Target, the phenylacetate-CoA oxygenase subunit PaaI from Bacteroidota: MDKDLLNYTIRLGDNCLVLGQRMSMWCSNGPTLEEDIALANISLDLFGQATAFYSFAEEIDNKNTADDIAFKRDANKFSNYLIVELDNTNFGFTIVRNFLFDCYQFLFYERLKKSDCKNLSDIAYKSIKEVKYHLRHSTNWLIRLGDGTDQSNRKVQNALNEIWKLQRTF

Starting minibinder, 69 residues: MDLFRSSKSSKEESKKYFNSIKKRFLRKLKKYYKEAKDDPKLKKKVEKLEKLYIKVFKILKRMADLLIN

In silico complex, binder last:
Amino acid sequence: MDKDLLNYTIRLGDNCLVLGQRMSMWCSNGPTLEEDIALANISLDLFGQATAFYSFAEEIDNKNTADDIAFKRDANKFSNYLIVELDNTNFGFTIVRNFLFDCYQFLFYERLKKSDCKNLSDIAYKSIKEVKYHLRHSTNWLIRLGDGTDQSNRKVQNALNEIWKLQRTF
Amino acid sequence: MDLFRSSKSSKEESKKYFNSIKKRFLRKLKKYYKEAKDDPKLKKKVEKLEKLYIKVFKILKRMADLLIN
């Protein structure tokens, strides 16, 4: 059993599951029908990516099922990046957090597609279209909020400053 | 309160949180179906949203059930 590949694969799944849960908290809180559809789709995309990584982790481990990994671990066993577990706080903060993670995740999946590990490269190849959409969604909102009211601009600026401090520890 | 907290300080808080999400989903769907009453194109989008909410709700319920037990 390759424990490094197992732990790495679980971490990739953990990032998606935790962010998916954070985004699910915004479901039904969008300003329009189109945004509520987008928020639900983004949540489900992330949960689907998590499932794909956990299914591969089950293959490596052959002891814990994907469900065991996703739903039966204590929080202290999760190995996700700090950025995905940040509280939503407000919509502007959520958008900035997602934008920064979406930028990272798009570049990461572009590299992961080329991995010698076929299972990981296949997951990345299938998932990168979803990440492009998430990045477009977060980018469009970031522009709207930055160009909006002084209050919305200030919330975006405050969020960037706070998350940038945390992101330096990636 | 998020579903990934390991705290068991309140299974009742988790159930209240989960139930509040369900109530918000249903309230929002009722609002959108009313708005789409005479608009078949919009009604199809609301039906799409309903299917998405059912999927999200099932995942959240499973998370909550496993955290409780």

The site was mostly helical. The binder's first helix met the target's Cys27–Thr32 loop and nearby Asp36, while its second followed a hydrophobic track through target Leu33, Ile37, Leu44, Phe47 and Phe71. All structures and binding outcomes here were computed, not measured. Each mutant was made from and compared with the template, the best design up to that point.

The first mutant carried Asp2His and Arg24Tyr, and the predicted outcome was a large decline in binding. In the binder's N-terminal loop, histidine lost the aspartate's salt bridge to target Arg22. In the first helix, tyrosine only grazed target Ser28, to which arginine had hydrogen-bonded.

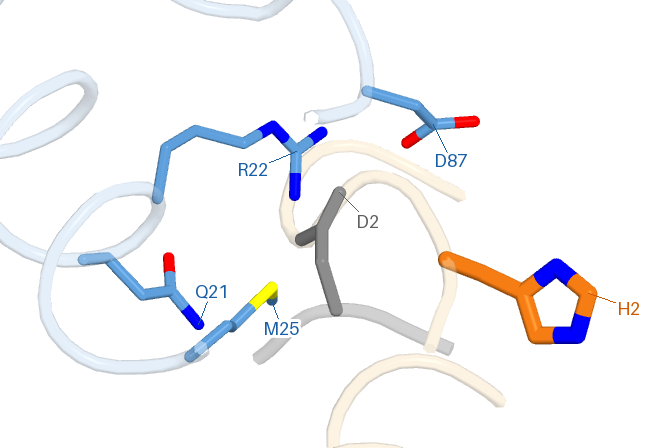
Asp2His near target Gln21, Arg22, Met25 and Asp87, with the old side chain gray, the new one orange and target residues blue. Each close-up shows one of several predicted models, with close polar atoms joined by dashes; some don't hold up in repeat predictions, and the text doesn't count them.

The Phe25Leu/Leu60Ile mutant was predicted to bind less tightly than the template. The smaller Leu25 still lay against target Cys27 and Ser28, but the neighboring binder Arg24 lost its hydrogen bond. In the second helix, β-branched Ile60 hardly reached target Ser24, where leucine had packed.

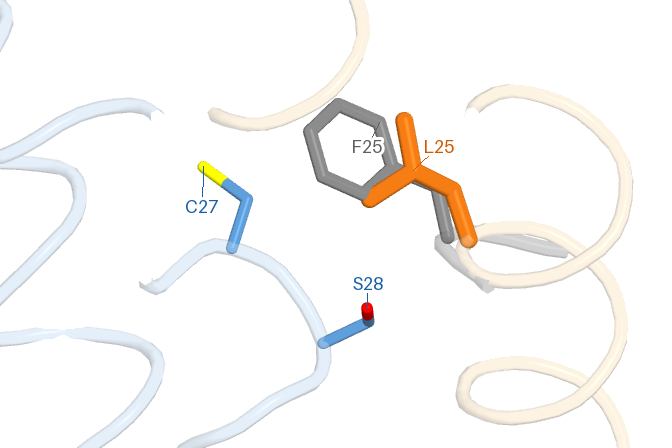
Phe25Leu beside target Cys27 and Ser28.

With Asp2Glu and Tyr53Phe, the modelled binder appeared to bind much less tightly. Glu2 kept the charge but lost the bridge to target Arg22. Phe53, midway along the second helix, still lay against the target loop but lacked the hydroxyl that had bonded to its Ser28 backbone.

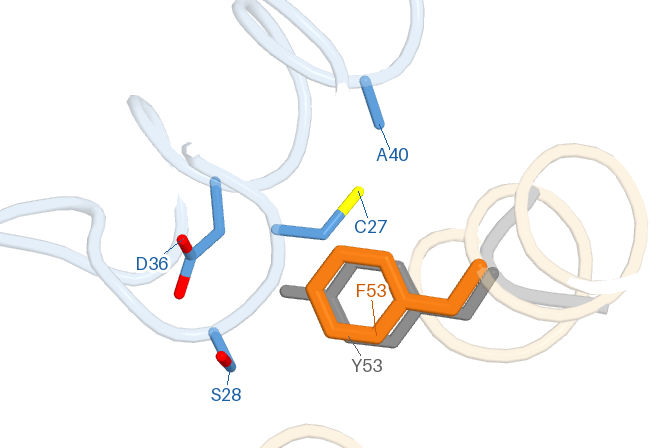
Tyr53Phe among target Cys27, Ser28, Asp36 and Ala40.

For the Arg5Ile/Met63Gln mutant, predicted binding improved. Late in the second helix, Met63 had touched target Leu17, Phe47 and Phe71. Glutamine, similar in length but polar, stayed against Phe71 and hydrogen-bonded to target Gln21, while binder Tyr53 gained a bond to target Asp36. Binder position 5 made little contact either way, so Gln63 seemed the likelier cause, though it was not tested alone. This mutant became the template.

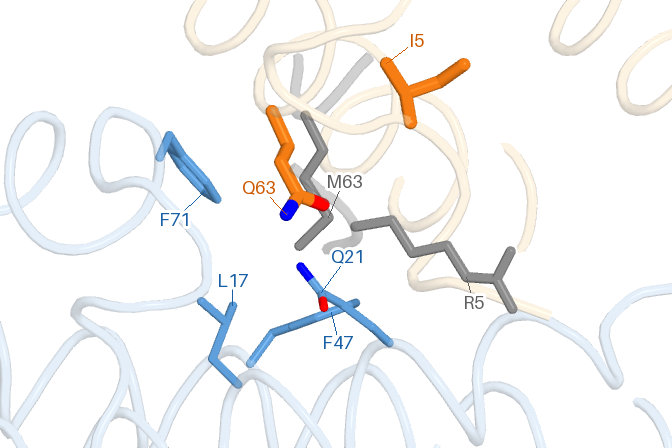
Met63Gln and Arg5Ile, with target Leu17, Gln21, Phe47 and Phe71.

After Leu49Gln and Leu60Ala, the complex was predicted to form far less readily. Binder Leu49, in the second helix, had nestled among target Leu33, Asp36 and Ile37, and binder Leu60 against target Ser24. The mutant could not be placed reliably, so lost hydrophobic packing was only a plausible explanation.

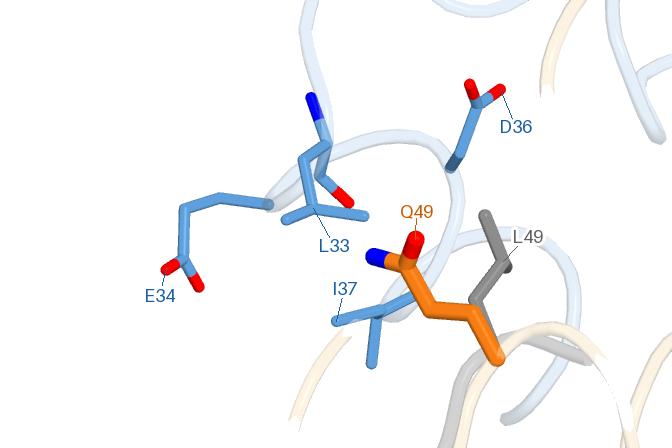
Leu49Gln, laid onto the earlier design's pose, with target Leu33, Glu34, Asp36 and Ile37.

The swaps Leu42Tyr and Leu49Trp brought a steep decline in predicted binding. Both leucines had rested on target Leu33. Again no dependable arrangement emerged; the aromatic rings may have fitted poorly around that residue.

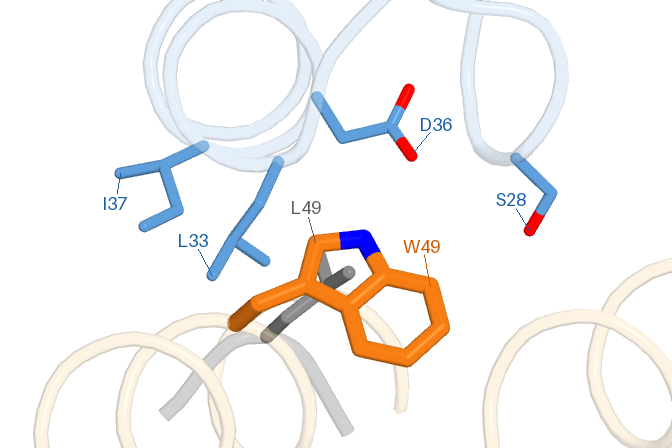
Leu49Trp with target Ser28, Leu33, Asp36 and Ile37.

The Leu60Phe/Leu66Glu mutant gave a looser computed complex than the template. Phe60 still met target Ser24, but Glu66, near the end of the second helix, lost the packing on target Lys72 and set a charge against target Phe71. Binder Gln63 also lost its bond to target Gln21.

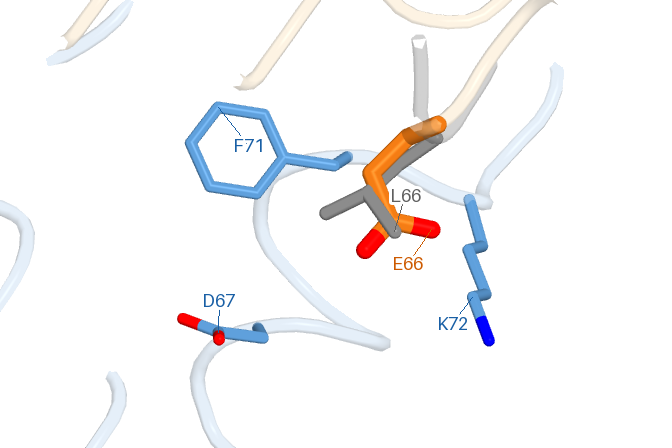
Leu66Glu near target Asp67, Phe71 and Lys72.

With Lys48Arg and Leu49Asn, the binder was expected to hold much less tightly. Arg48 leaned on target Ile37, which lysine had only brushed. Polar Asn49 still touched target Leu33 and Ile37, but binder Leu42 and Val46 both came off Leu33, suggesting that the surrounding hydrophobic cluster had loosened.

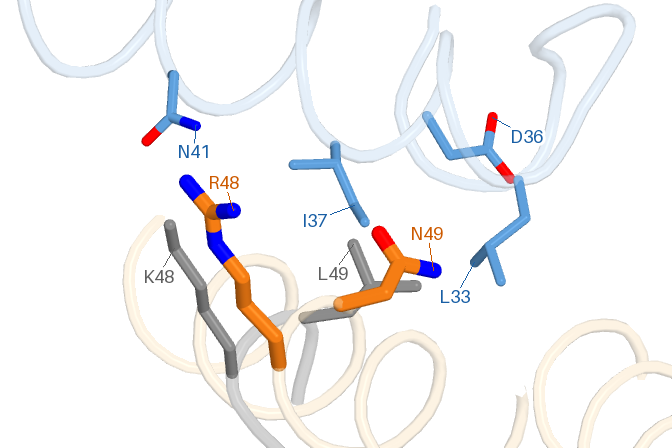
Leu49Asn and Lys48Arg with target Leu33, Asp36, Ile37 and Asn41.

For the Lys55Ala/Leu66Met mutant, modelled binding persisted about unchanged. Alanine met target Leu44 as lysine had, so the long charged side chain seemed dispensable. Methionine kept leucine's contacts with target Phe71 and Lys72 and also reached Asp67. Neither swap was kept.

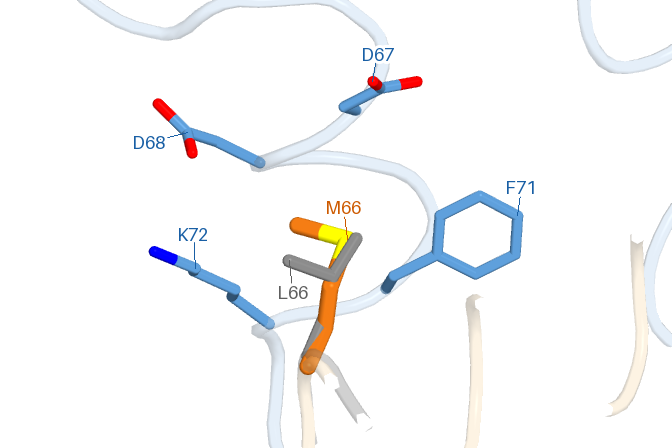
Leu66Met beside target Asp67, Asp68, Phe71 and Lys72.

Following Leu42Trp and Leu49His, the complex was expected to form much less readily. Both rings kept the leucines' partners, and Trp42 added target Glu34. However, binder Val46 left target Leu33 and binder Tyr32 lost its bond to the target Thr32 backbone, as though the rings had displaced their neighbors.

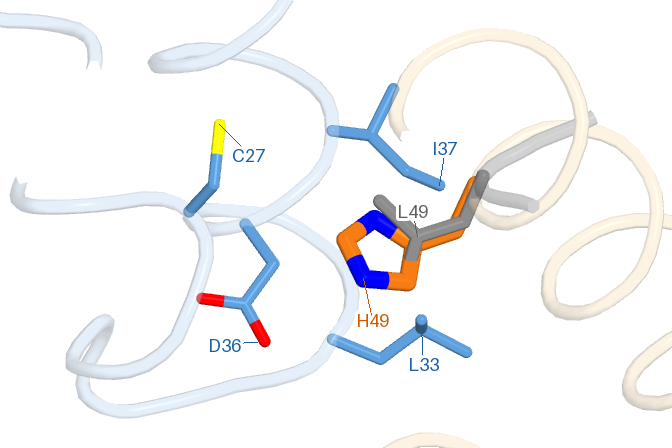
Leu49His among target Cys27, Leu33, Asp36 and Ile37.

Phe4His and Tyr32Phe were introduced, and predicted binding fell sharply. Binder loop residue 4 shifted from target Gln21 to Ala75 and Phe78. In the first helix, Phe32 still touched target Leu33 but had no hydroxyl to bond to target Asp36 or the Thr32 and Leu33 backbone. Binder Lys28 also lost its Asp36 salt bridge and its bonds to the target loop, suggesting an interdependent polar network.

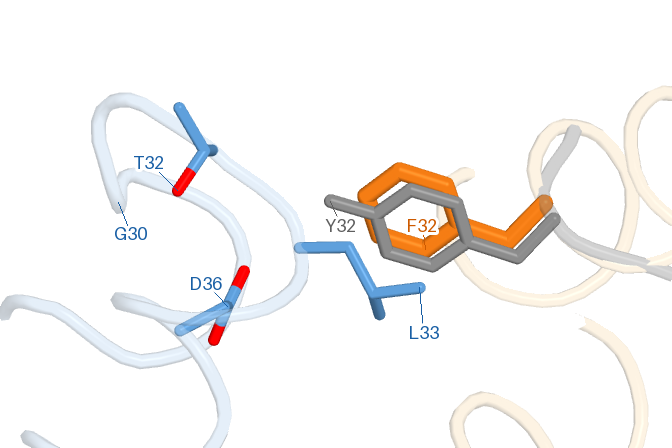
Tyr32Phe with target Gly30, Thr32, Leu33 and Asp36.

The Ser7Pro/Leu67Ile mutant was predicted to bind more tightly than the template. Proline gave up serine's hydrogen bond to target Asp74, though it may have stiffened the binder's loop. Ile67 settled onto target Phe71, which leucine had only skimmed. Binder Leu60 reached target Phe47, and binder Leu66 traded its packing on target Lys72 for a backbone hydrogen bond. Either swap could have helped, and both passed into the new template.

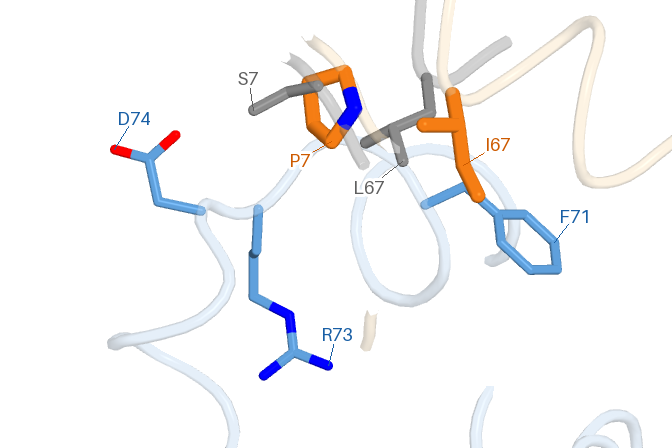
Leu67Ile and Ser7Pro with target Phe71, Arg73 and Asp74.

With Tyr53Val and Val56Met, the modelled binder appeared to hold far less tightly. Val53 scarcely reached target Cys27 and Ser28 and could not replace tyrosine's hydrogen bonds. Met56 kept target Cys27 and Leu44 and added Ser24, which evidently did not compensate.

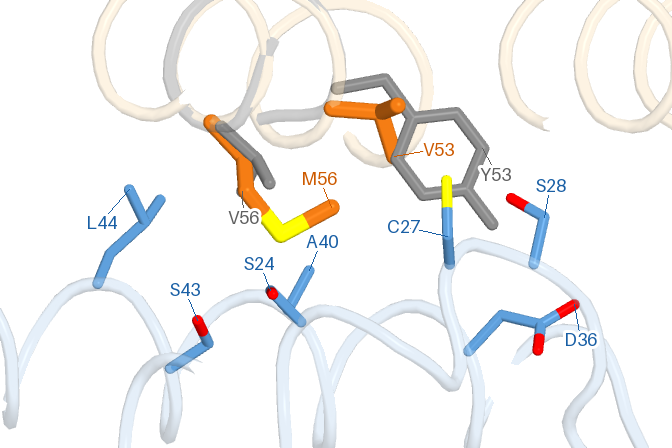
Val56Met and Tyr53Val with target Ser24, Cys27, Ser28, Asp36, Ala40, Ser43 and Leu44.

For the Leu60Trp/Asn69Tyr mutant, computed binding deteriorated greatly. Trp60 hydrogen-bonded to target Ser24 but left Phe47, and the binder's terminal Tyr69 found no lasting partner. Binder Ile67 came off target Phe71 and the backbone bond to target Lys72 broke, perhaps because the bulky indole shifted the helix end.

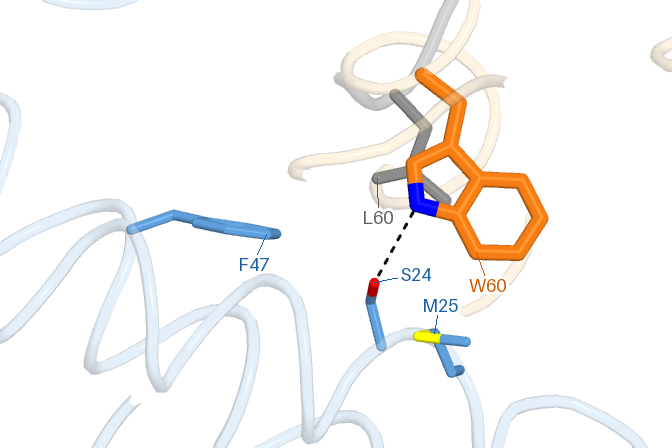
Leu60Trp near target Ser24, Met25 and Phe47.

After Arg24Gln and Tyr53Lys, the complex was predicted to form far less readily. Both positions lost their hydrogen bonds to target Ser28. Lys53 bonded to the target Ser24 backbone instead and, despite its charge, made no salt bridge with target Asp36.

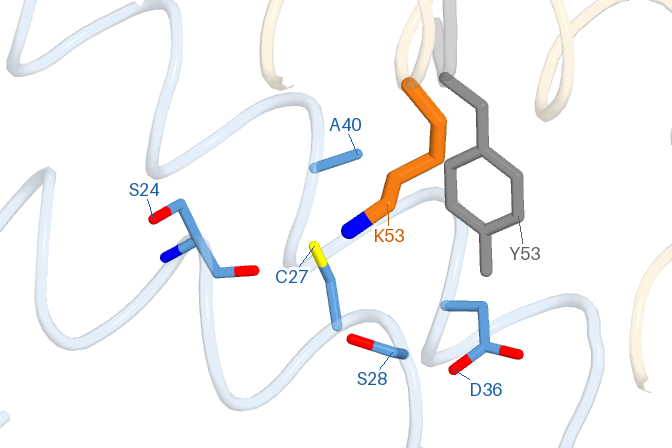
Tyr53Lys with target Ser24, Cys27, Ser28, Asp36 and Ala40.

The swaps Arg24Lys and Lys48Arg left predicted binding about the same, and the template was retained. Lys24 lost the bond to target Ser28, which therefore seemed minor. Arg48 rested on target Ile37 as lysine had, and this tolerance pointed to Asn49 as the problem in the earlier Lys48Arg/Leu49Asn mutant.

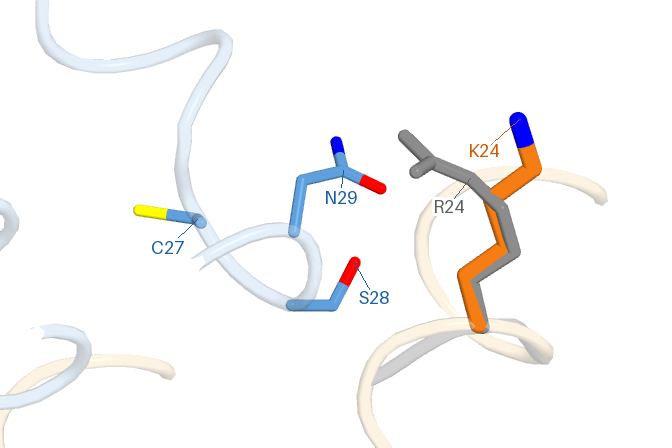
Arg24Lys beside target Cys27, Ser28 and Asn29.

The Leu52Met/Val56Ala mutant gave a much looser modelled complex than the template. Met52 kept target Ile37, Ala40 and Asn41 and added Leu44, whereas the small Ala56 lost target Cys27 and hardly reached Leu44. Binder Tyr53 lost its bond to target Asp36 and binder Leu60 left target Phe47, suggesting a less well seated helix.

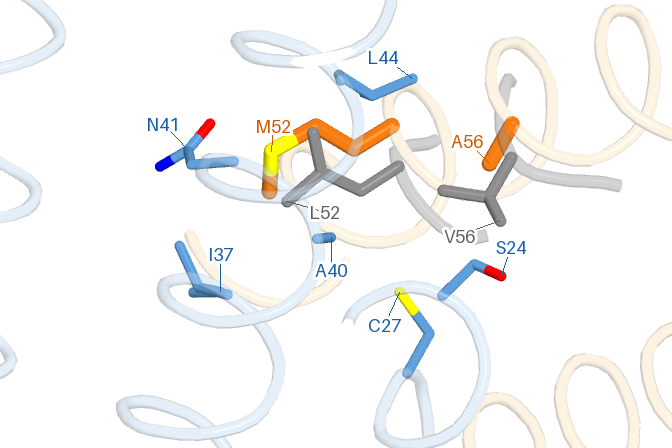
Leu52Met and Val56Ala with target Ser24, Cys27, Ile37, Ala40, Asn41 and Leu44.

The best design carried Arg5Ile, Ser7Pro, Met63Gln and Leu67Ile and was predicted to bind far better than the start: MDLFISPKSSKEESKKYFNSIKKRFLRKLKKYYKEAKDDPKLKKKVEKLEKLYIKVFKILKRQADLIIN

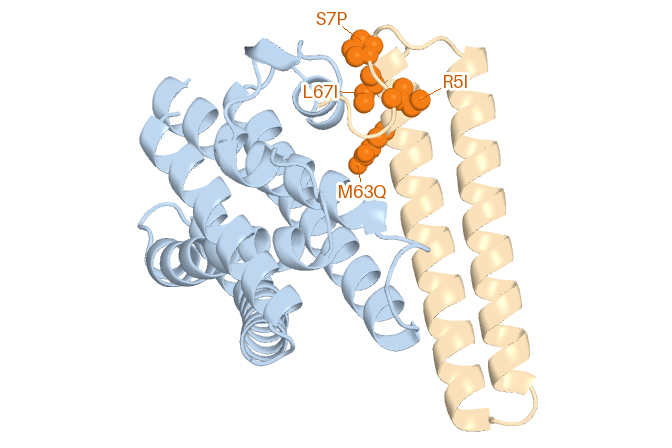
The final complex, with the target pale blue, the binder pale orange and side chains that differ from the start as orange spheres.

The predictions favored a binder that met the target's Cys27–Thr32 loop and Asp36 with polar groups, supplied by binder Lys28, Tyr32 and Tyr53. Along the hydrophobic track they favored medium-sized aliphatic side chains: binder Leu42 and Leu49 around target Leu33, binder Val56 on target Cys27 and Leu44, and binder Leu60 on target Ser24 and Phe47. At the far end they favored binder Gln63 bonding to target Gln21, with nonpolar residues at binder positions 66 and 67 covering target Phe71. Binder positions 24, 48 and 55 allowed some change.

Because swaps came in pairs, each preference remained an inference. The predictions argued against removing either tyrosine's hydroxyl, putting polar or aromatic residues at binder position 49, shrinking Val56, reshaping Leu60 or making position 66 acidic.